# Fitting an antibody to the charged helices of a Frankia J domain

The J domain-containing protein from Frankia poses a problem of mixed chemistry. The helices at this site are rich in arginine, with alanine, valine, leucine and tyrosine lying between the charges. A binder has to cover nonpolar surface while compensating any charged group that it takes away from water. Here the binder is an antibody Fv, and each structure and binding outcome described comes from computation, not from measurement.

Target sequence: MGAKPSLYEVLGVPPDATADQIRHAYRAAARRTHPDAGGSAPAFARVNVAYRVLGDPGLRRRYDLRLADPGRPRTAGPSHPPTGSHHPQAGPYPPGGPHSPGERQAPP

Starting design: VH: QVQLVQSGAEVKKPGASVKVSCKASGYTFTSYDINWVRQAPGQGLEWIGWILHEFGLTKYNEKFKGRVTMTRDTSISTAYMELSRLRSDDTAVYYCATSSGLKGFLLEYWGQGTLVTVSS VL: DIQMTQSPSSLSASVGDRVTITCKASQNIDNMLAWFQQKPGKAPKALIYSASSLQSGVPSRFSGSGSGTDFTLTISSLQPEDFATYYCQQDYTSSDTFGQGTKLEIK

Folding the sequences together gives this model.
Amino acid sequence: MGAKPSLYEVLGVPPDATADQIRHAYRAAARRTHPDAGGSAPAFARVNVAYRVLGDPGLRRRYDLRLADPGRPRTAGPSHPPTGSHHPQAGPYPPGGPHSPGERQAPP
Amino acid sequence: QVQLVQSGAEVKKPGASVKVSCKASGYTFTSYDINWVRQAPGQGLEWIGWILHEFGLTKYNEKFKGRVTMTRDTSISTAYMELSRLRSDDTAVYYCATSSGLKGFLLEYWGQGTLVTVSS
Amino acid sequence: DIQMTQSPSSLSASVGDRVTITCKASQNIDNMLAWFQQKPGKAPKALIYSASSLQSGVPSRFSGSGSGTDFTLTISSLQPEDFATYYCQQDYTSSDTFGQGTKLEIK
Repeated sequence: MGAKPSLYEVLGVPPDATADQIRHAYRAAARRTHPDAGGSAPAFARVNVAYRVLGDPGLRRRYDLRLADPGRPRTAGPSHPPTGSHHPQAGPYPPGGPHSPGERQAPP
Repeated sequence: QVQLVQSGAEVKKPGASVKVSCKASGYTFTSYDINWVRQAPGQGLEWIGWILHEFGLTKYNEKFKGRVTMTRDTSISTAYMELSRLRSDDTAVYYCATSSGLKGFLLEYWGQGTLVTVSS
Repeated sequence: DIQMTQSPSSLSASVGDRVTITCKASQNIDNMLAWFQQKPGKAPKALIYSASSLQSGVPSRFSGSGSGTDFTLTISSLQPEDFATYYCQQDYTSSDTFGQGTKLEIK
């Protein structure tokens, strides 16, 4: 059973992508996954969810906390993160490396 | 087709809290956000916030931050909005609304509304 | 936050009239704008999404246009069931901001 792709992987960007890189990647992914372009409705919907979270700095930070602590139960209450130091889950690449999104994911 | 059914009308005193429920049916209650929107008598629509069902992430209108809590129970496809420290100007019809995700973030499906009356 | 301003706040019109309602965003929202219709005692109903795409089941006399900051809802030939309040709503940001509404009344 494979792991569910991160929202970063849905957009095809590294976890340290800038806001501009995320917006650019969103537009490209939305175009590729749109049913009119040969994509699928589920893929298009997933791309939109990814941008709703990653395109908002506050929501992105809270999402990154969930990546850093994947075993934490998700609650229906307030979505305030626990206190303490946080690091987004670093991907296989170092922070501050190339800003290339590199991978343009084809629609599924 | 997607249906959203809300809990019944509430009458509250100032200072109390109210919790409105919104039960969804007719689709997979996983990746969609549930929005809450209110409308005071004779007034326009005012967005309160949303909860993204999959992650439990919330976004609140700053006007309500500190007084609103949005939650969900995935096992019964139900979202909740709780508003605390009620004031008379919180009297409104409260709607839940959601998107299929297929038309971007369009609020395509709306609940019937829940009247909350706050009076002395 | 993005402010959405509708014009006019209200208008009176007769059956058969062409009606135009405008919505102005305080900043560029691309085409990420929807139009809703609401009748008294009822939940809002989606009419238009992505500025110009007609929602399923909505009569073709409704149309939307615009991009960027200036958007228009047009009803080409007003019918008795079209007397309602109309709202625009942006979904460009994660805060779903509504316009203040335009009440369309029978003349």

Numbering runs sequentially along each chain and follows no antibody scheme. Binder residues are marked heavy or light, and all others belong to the target. Each trial modifies the working design, meaning the best one so far.

At the start, heavy W50, L52, F55 and L57 cover a patch that includes the target's L7, V49, V53, L59 and Y63. Heavy L102 rests on A41, and heavy F105 lies against N48 and R52. Salt bridges join heavy D33 and light D96 to R52, heavy E54 to K4 and R46, heavy K59 to D56, and light D30 to R27.

## The CDR3 loops along the target's A41 to D56

Trial 1 makes light D91T, replacing a CDR-L3 aspartate that has no stable contact with the target. The predicted outcome for engagement of the target is an improvement. The threonine only grazes R52, but the pose shifts and heavy G101 gains a backbone hydrogen bond to N48. The benefit may therefore be indirect, with the loss of a charge letting the loops settle differently. Light T91 joins the working design.

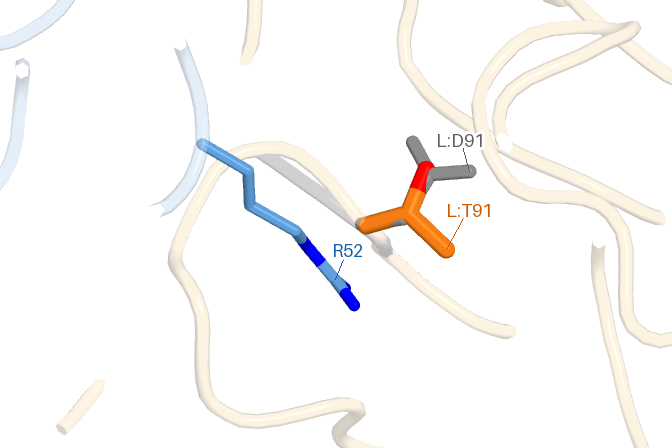
Light D91T beside target R52, with the old side chain in gray, the new one in orange and the target in blue. The close-ups each come from a single predicted structure, whose polar contacts are dashed; some don't hold up in repeat predictions, and the text doesn't count them.

Trial 2 makes heavy L102R, at a CDR-H3 leucine resting on A41 and A45. Its computed effect on binding is strongly unfavorable. No reliable pose emerges, so there are no new contacts to read. Two alanines offer a compact nonpolar surface, and a long cation plausibly suits neither them nor the arginine-rich face around them.

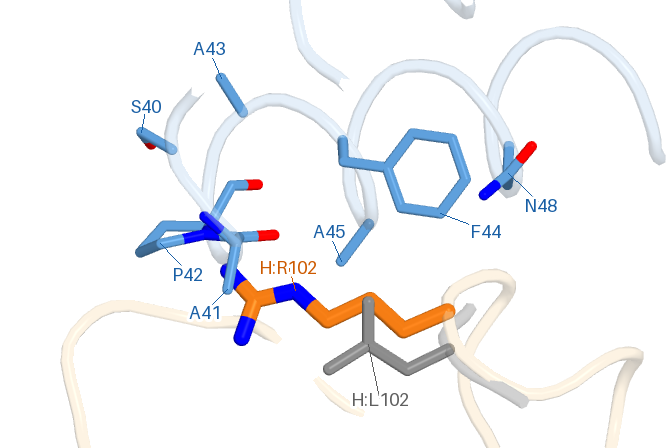
Heavy L102R, placed on the earlier pose near target A41, F44, A45 and N48.

Trial 3 combines heavy D33P + heavy L102I + light S94D. Beforehand, the aspartate just brushes R52, the leucine covers A41 and A45, and the serine hydrogen-bonds to D56. With these applied, binding is predicted to be reduced. The proline has no lasting contact, the isoleucine meets A41 and F44, and heavy F105 loses V49. Light D94 reaches R52 but sits close to the negative D56. Trading a hydrogen bond for repulsion is a likely cost, although the trial does not isolate it.

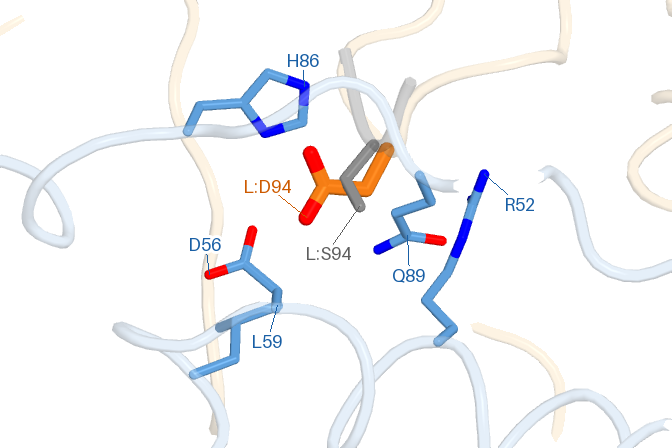
Light S94D with target R52, D56 and L59.

Trial 4 combines heavy L57S + heavy F105Y + light Y92H. The leucine touches V53, L59, R62, Y63 and R66, the phenylalanine lies on N48, V49 and R52, and the tyrosine grazes the target's S100. The modelled outcome is a large loss, and the binder cannot be placed with confidence. Shrinking a well-packed leucine to serine could remove much nonpolar contact, but either ring substitution may also contribute.

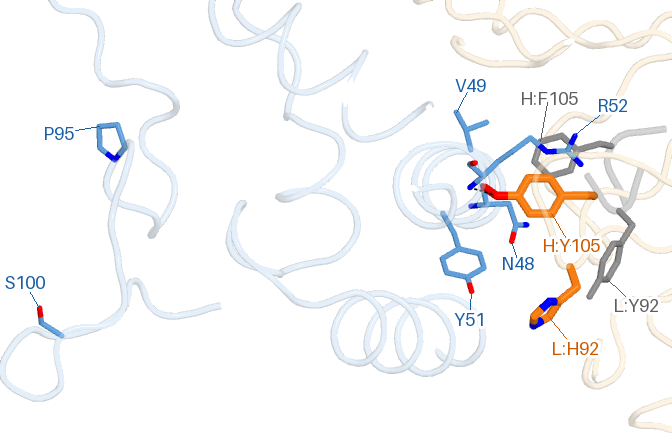
Heavy F105Y + light Y92H with target N48, V49, Y51, R52 and S100.

## The light chain and CDR-H3 around the target's R52

Trial 5 makes light N31I, at a CDR-L1 asparagine with no persistent target contact. Its predicted effect on binding is favorable. The isoleucine only skims H34, yet in the shifted pose light Y92 hydrogen-bonds to R27 and Y51 and lies against the Y51 ring. These gains appear to outweigh the contacts lost between heavy L52 and V49 and between heavy L57 and Y63. Light I31 is carried forward.

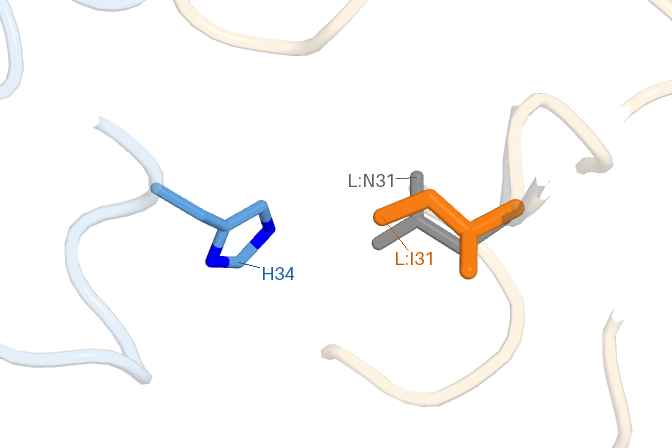
Light N31I beside target H34.

Trial 6 makes light D96G, at the aspartate that forms a salt bridge with R52. With it applied, binding is expected to be greatly reduced. Glycine makes no stable contact, light Y92 loses both hydrogen bonds, and heavy E54 loses its bridge to R46. Heavy D33 pairs with R52 instead, which apparently does not compensate. Glycine's flexibility may also loosen the loop.

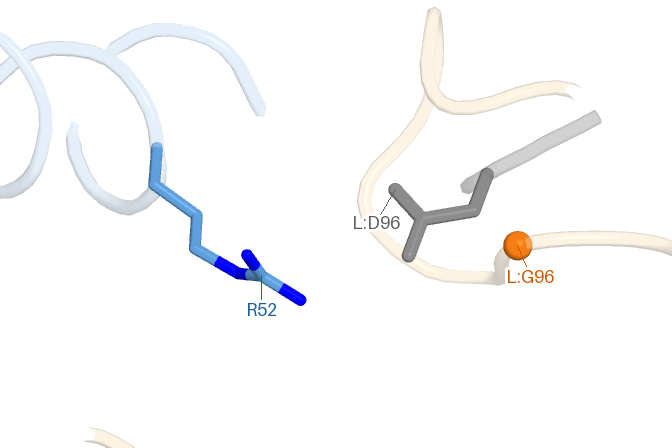
Light D96G beside target R52.

Trial 7 combines heavy T58I + heavy L102E + light D96L. The threonine lightly touches L59, the leucine sits on A41 and A45, and the aspartate pairs with R52. The computed outcome is a large loss, with no dependable pose. Leucine cannot replace a carboxylate as the partner of R52, so the result agrees with trial 6, though the heavy substitutions may share the blame.

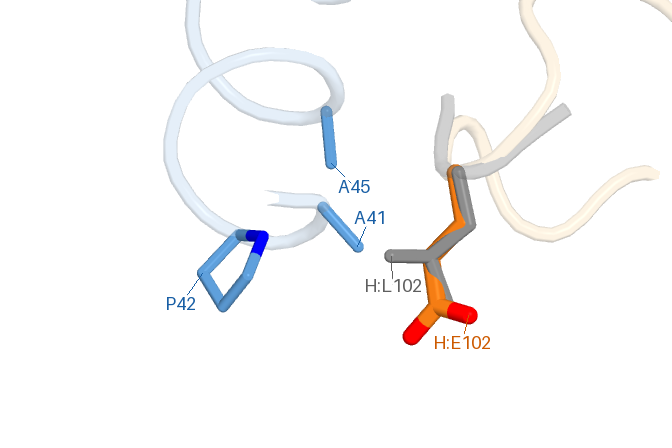
Heavy L102E, placed on the earlier pose near target A41, P42 and A45.

Trial 8 makes heavy G101N, at the glycine whose backbone hydrogen-bonds to N48. The modelled effect is strongly unfavorable. Asparagine lies against A45 and V49 instead, and as the pose shifts, hydrogen bonds from light Y92 to Y51 and from the light T93 backbone to R52 disappear. Having no side chain probably lets this part of the loop approach the helix closely.

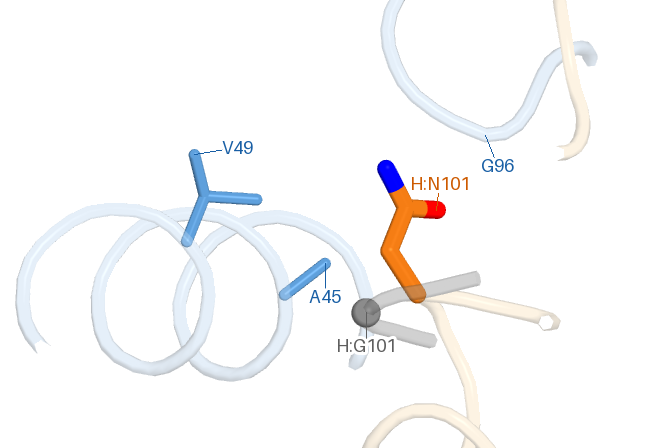
Heavy G101N with target A45 and V49.

Trial 9 combines light S50K + light S94K + light D96E. Light S50 grazes H34 and F44, light S94 hydrogen-bonds to D56, and light D96 pairs with R52. With these applied, predicted binding is roughly maintained, and the working design stays as it is. Light E96 keeps the salt bridge, light K50 finds no steady partner, and light K94 lies along R52, D56 and L59 without the hydrogen bond. Heavy F29 gains P42 and A45 and heavy D33 bridges to R52, while light Y92 loses R27 and Y51. Gains and losses may simply cancel.

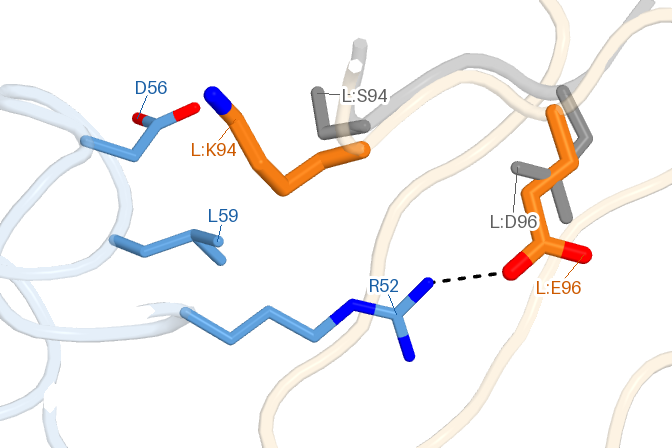
Light S94K + light D96E with target R52, D56 and L59.

Trial 10 makes light D96E alone, lengthening the acidic partner of R52 by one methylene. The predicted outcome for engagement is an improvement. The salt bridge persists and light Y92 loses its hydrogen bond to Y51, so the contacts do not explain the gain. Glutamate may reach the arginine with less strain. Light E96 is kept, and its effect here suggests that the lysines of trial 9, singly or together, offset a benefit.

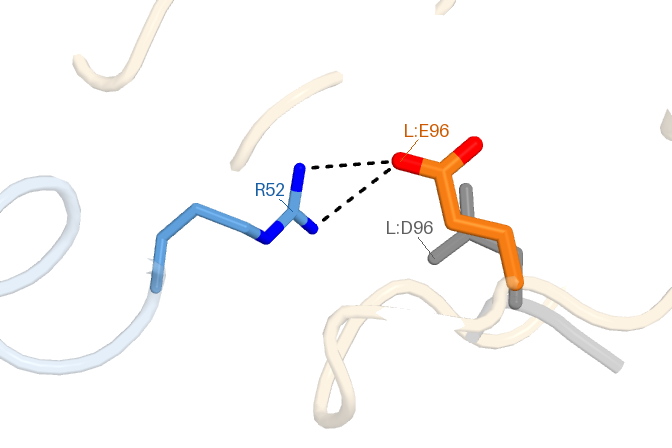
Light D96E beside target R52.

Trial 11 combines heavy L102S + heavy F105G + light E96A. The leucine covers A41 and A45, the phenylalanine covers N48, V49 and R52, and the glutamate pairs with R52. The computed effect is strongly unfavorable. Serine retains only A41, and neither glycine nor alanine holds a contact. Although heavy D33 bridges to R52, that arginine loses an aromatic neighbour and its light-chain counter-charge together, which probably accounts for much of the damage.

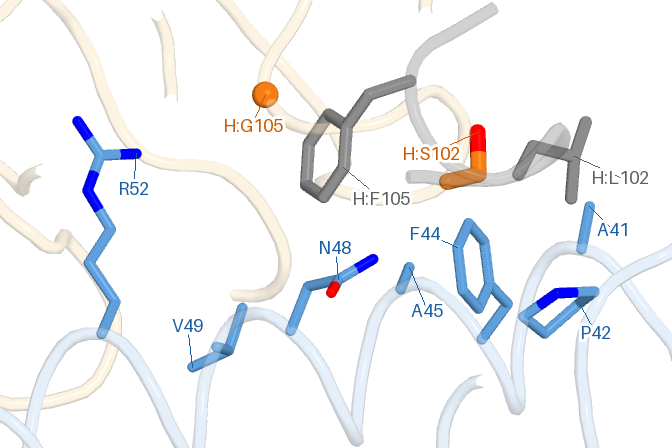
Heavy L102S + heavy F105G with target A41, A45, N48, V49 and R52.

## The heavy-chain loops on the nonpolar patches

Trial 12 makes heavy L102E alone, again replacing the leucine on A41 and A45. With it applied, binding is predicted to fall sharply, and no trustworthy pose is found. One possible reason is that the alanines give a carboxylate nothing in return for the water it would shed in this design.

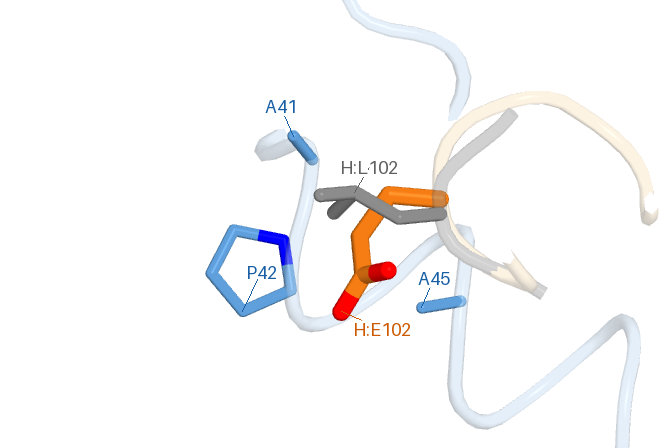
Heavy L102E, overlaid on the earlier pose with target A41, P42 and A45.

Trial 13 combines heavy L57F + heavy T58I + heavy L102E. Heavy L57 touches V53, L59 and R62, heavy T58 brushes L59 and R62, and heavy L102 rests on A41 and A45. The modelled outcome is an improvement, and all three enter the working design. Phenylalanine keeps the leucine's contacts and extends to Y63 and R66, while isoleucine only skims L59. Heavy F55 gains V53, and light Y92 gains R23.

Heavy E102, so costly alone, now lies on both alanines, presumably through its methylene groups. The larger ring at heavy 57 may seat the binder in a way that accommodates the glutamate, but no variant separates the contributions. A substitution's effect can evidently depend on what accompanies it.

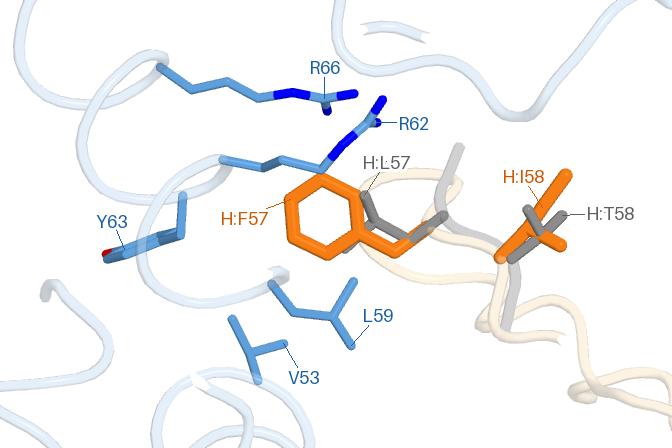
Heavy L57F + heavy T58I with target V53, L59, R62, Y63 and R66.

Trial 14 makes heavy F105D, at the ring spanning N48, V49 and R52. Its predicted effect is strongly unfavorable, leaving no well-defined pose. An acid beside R52 might seem attractive, but that arginine already has light E96. The position more likely needs a broad nonpolar face, which aspartate lacks.

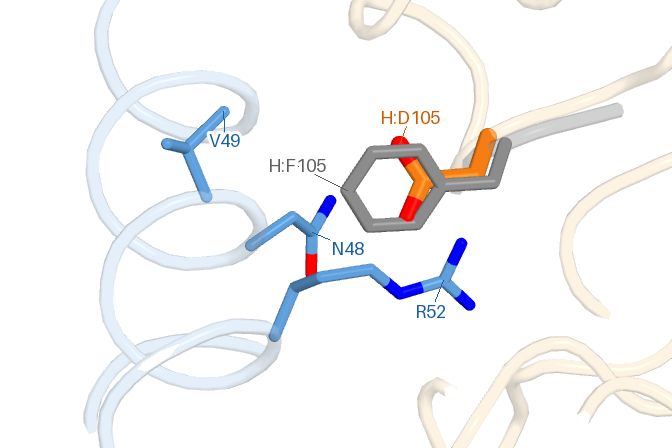
Heavy F105D, placed on the earlier pose near target N48, V49 and R52.

## CDR-H2 and the light-chain flank

Trial 15 combines heavy F55L + light N28T + light Y92D. The phenylalanine touches L7, V53 and Y63 and makes a backbone hydrogen bond to R66, while the asparagine makes one to R27. The tyrosine by now lies against R23, Y26 and Y51 and hydrogen-bonds to R27 and Y51. With these applied, binding is expected to be much weaker. Leucine meets P70 instead, threonine has no stable contact, and aspartate bridges to R52, which loses its backbone hydrogen bond with light T91. The new salt bridge seems a poor exchange for two well-seated rings, though their separate costs are unknown.

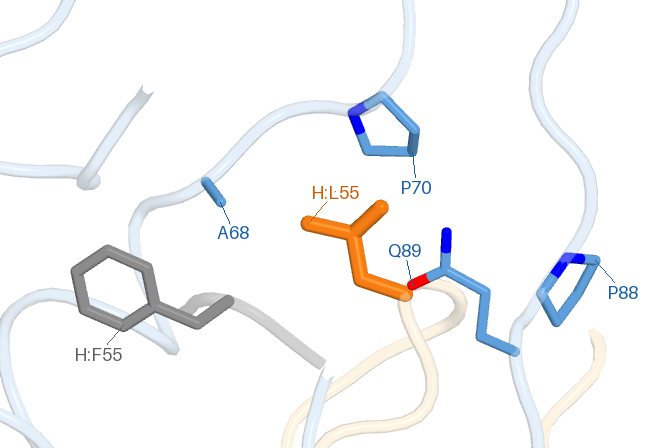
Heavy F55L with target A68, P70, P88 and Q89.

Trial 16 combines heavy E54S + heavy K59P + light Y92H. The glutamate pairs with K4 and touches V49, the lysine pairs with D56, and the tyrosine engages R23, Y26, R27 and Y51. The computed outcome is a large loss. Both salt bridges vanish, proline touches L59 as heavy W50 loses it, and histidine retains only packing against Y51. Lost charge pairs, a constrained backbone and a smaller ring could each matter.

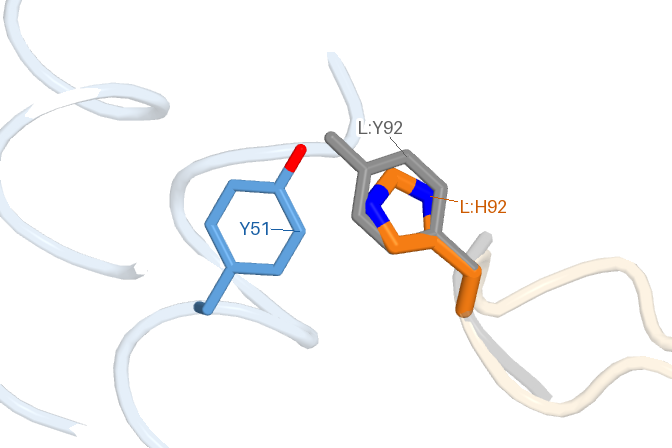
Light Y92H beside target Y51.

## Heavy-chain loop residues beside the contacts

Trial 17 makes heavy H53Q, at a CDR-H2 histidine with no steady target contact. Its predicted effect on binding is essentially null, and it is not adopted. The pose shifts, but glutamine also finds no partner, suggesting that either polar side chain can sit here without contributing much.

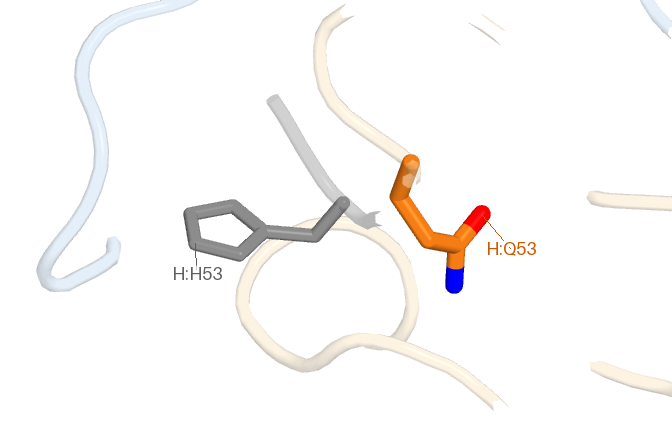
Heavy H53Q, with no target residue near enough to draw.

Trial 18 makes heavy L106A, at a CDR-H3 leucine that likewise has no steady target contact. With it applied, modelled binding is greatly reduced. Alanine makes no contact either, yet the binder adopts a different pose. Direct contacts cannot explain this, and the leucine may instead support the loop from within, positioning its neighbour heavy F105.

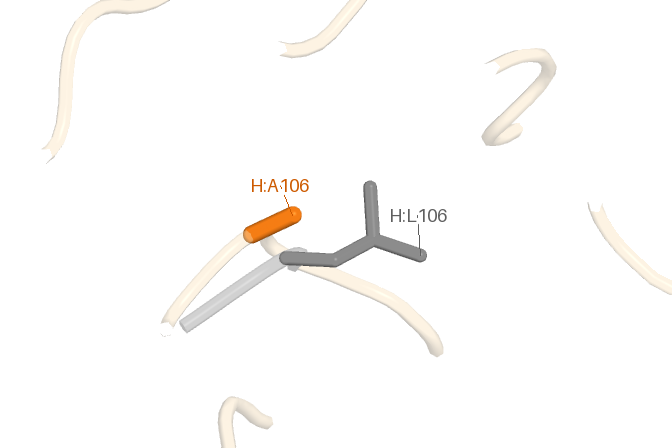
Heavy L106A, with no target residue near enough to draw.

## The whole interface

The best design is the one from trial 13, carrying light D91T + light N31I + light D96E + heavy L57F + heavy T58I + heavy L102E. It is predicted to bind far better than the starting design, and its interface is modelled with confidence.

Final design: VH: QVQLVQSGAEVKKPGASVKVSCKASGYTFTSYDINWVRQAPGQGLEWIGWILHEFGFIKYNEKFKGRVTMTRDTSISTAYMELSRLRSDDTAVYYCATSSGEKGFLLEYWGQGTLVTVSS VL: DIQMTQSPSSLSASVGDRVTITCKASQNIDIMLAWFQQKPGKAPKALIYSASSLQSGVPSRFSGSGSGTDFTLTISSLQPEDFATYYCQQTYTSSETFGQGTKLEIK

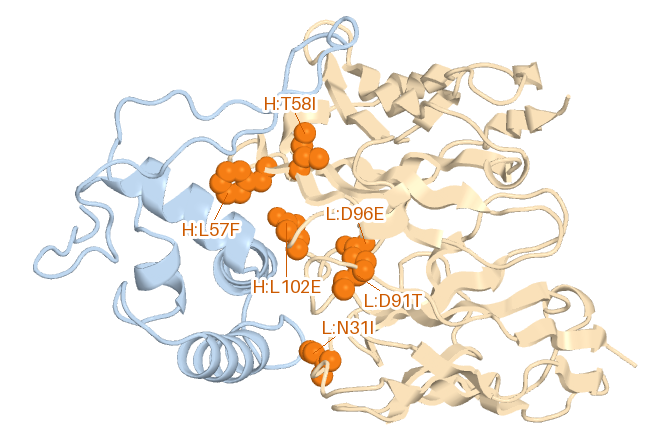
The final complex, with the target in pale blue, the binder in pale orange and the side chains that differ from the start as orange spheres.

The predictions favor a binder that meets the target's R52 with both charge and packing: an acid at light 96, preferably glutamate, and the rings of heavy W50 and F105. On either side they favor aromatic residues, with heavy F55 and F57 over the patch around V53 and Y63, and light Y92 against R23, Y26, R27 and Y51. Polar pairs complete the interface, joining heavy E54 to K4, and heavy K59 and light S94 to D56. The support for these flanking rings and polar pairs comes from combined substitutions, and heavy W50 is never varied.

The predictions also favor residues that seem to set the pose, namely threonine at light 91, isoleucine at light 31, glycine at heavy 101 and leucine at heavy 106. Heavy 102 accepts leucine over the two alanines, and accepts glutamate only alongside heavy F57 and I58 among the variants tried. They argue against removing the acid at light 96, replacing the contacting rings with small or charged residues, putting arginine at heavy 102 and, more tentatively, placing an acid next to the target's D56.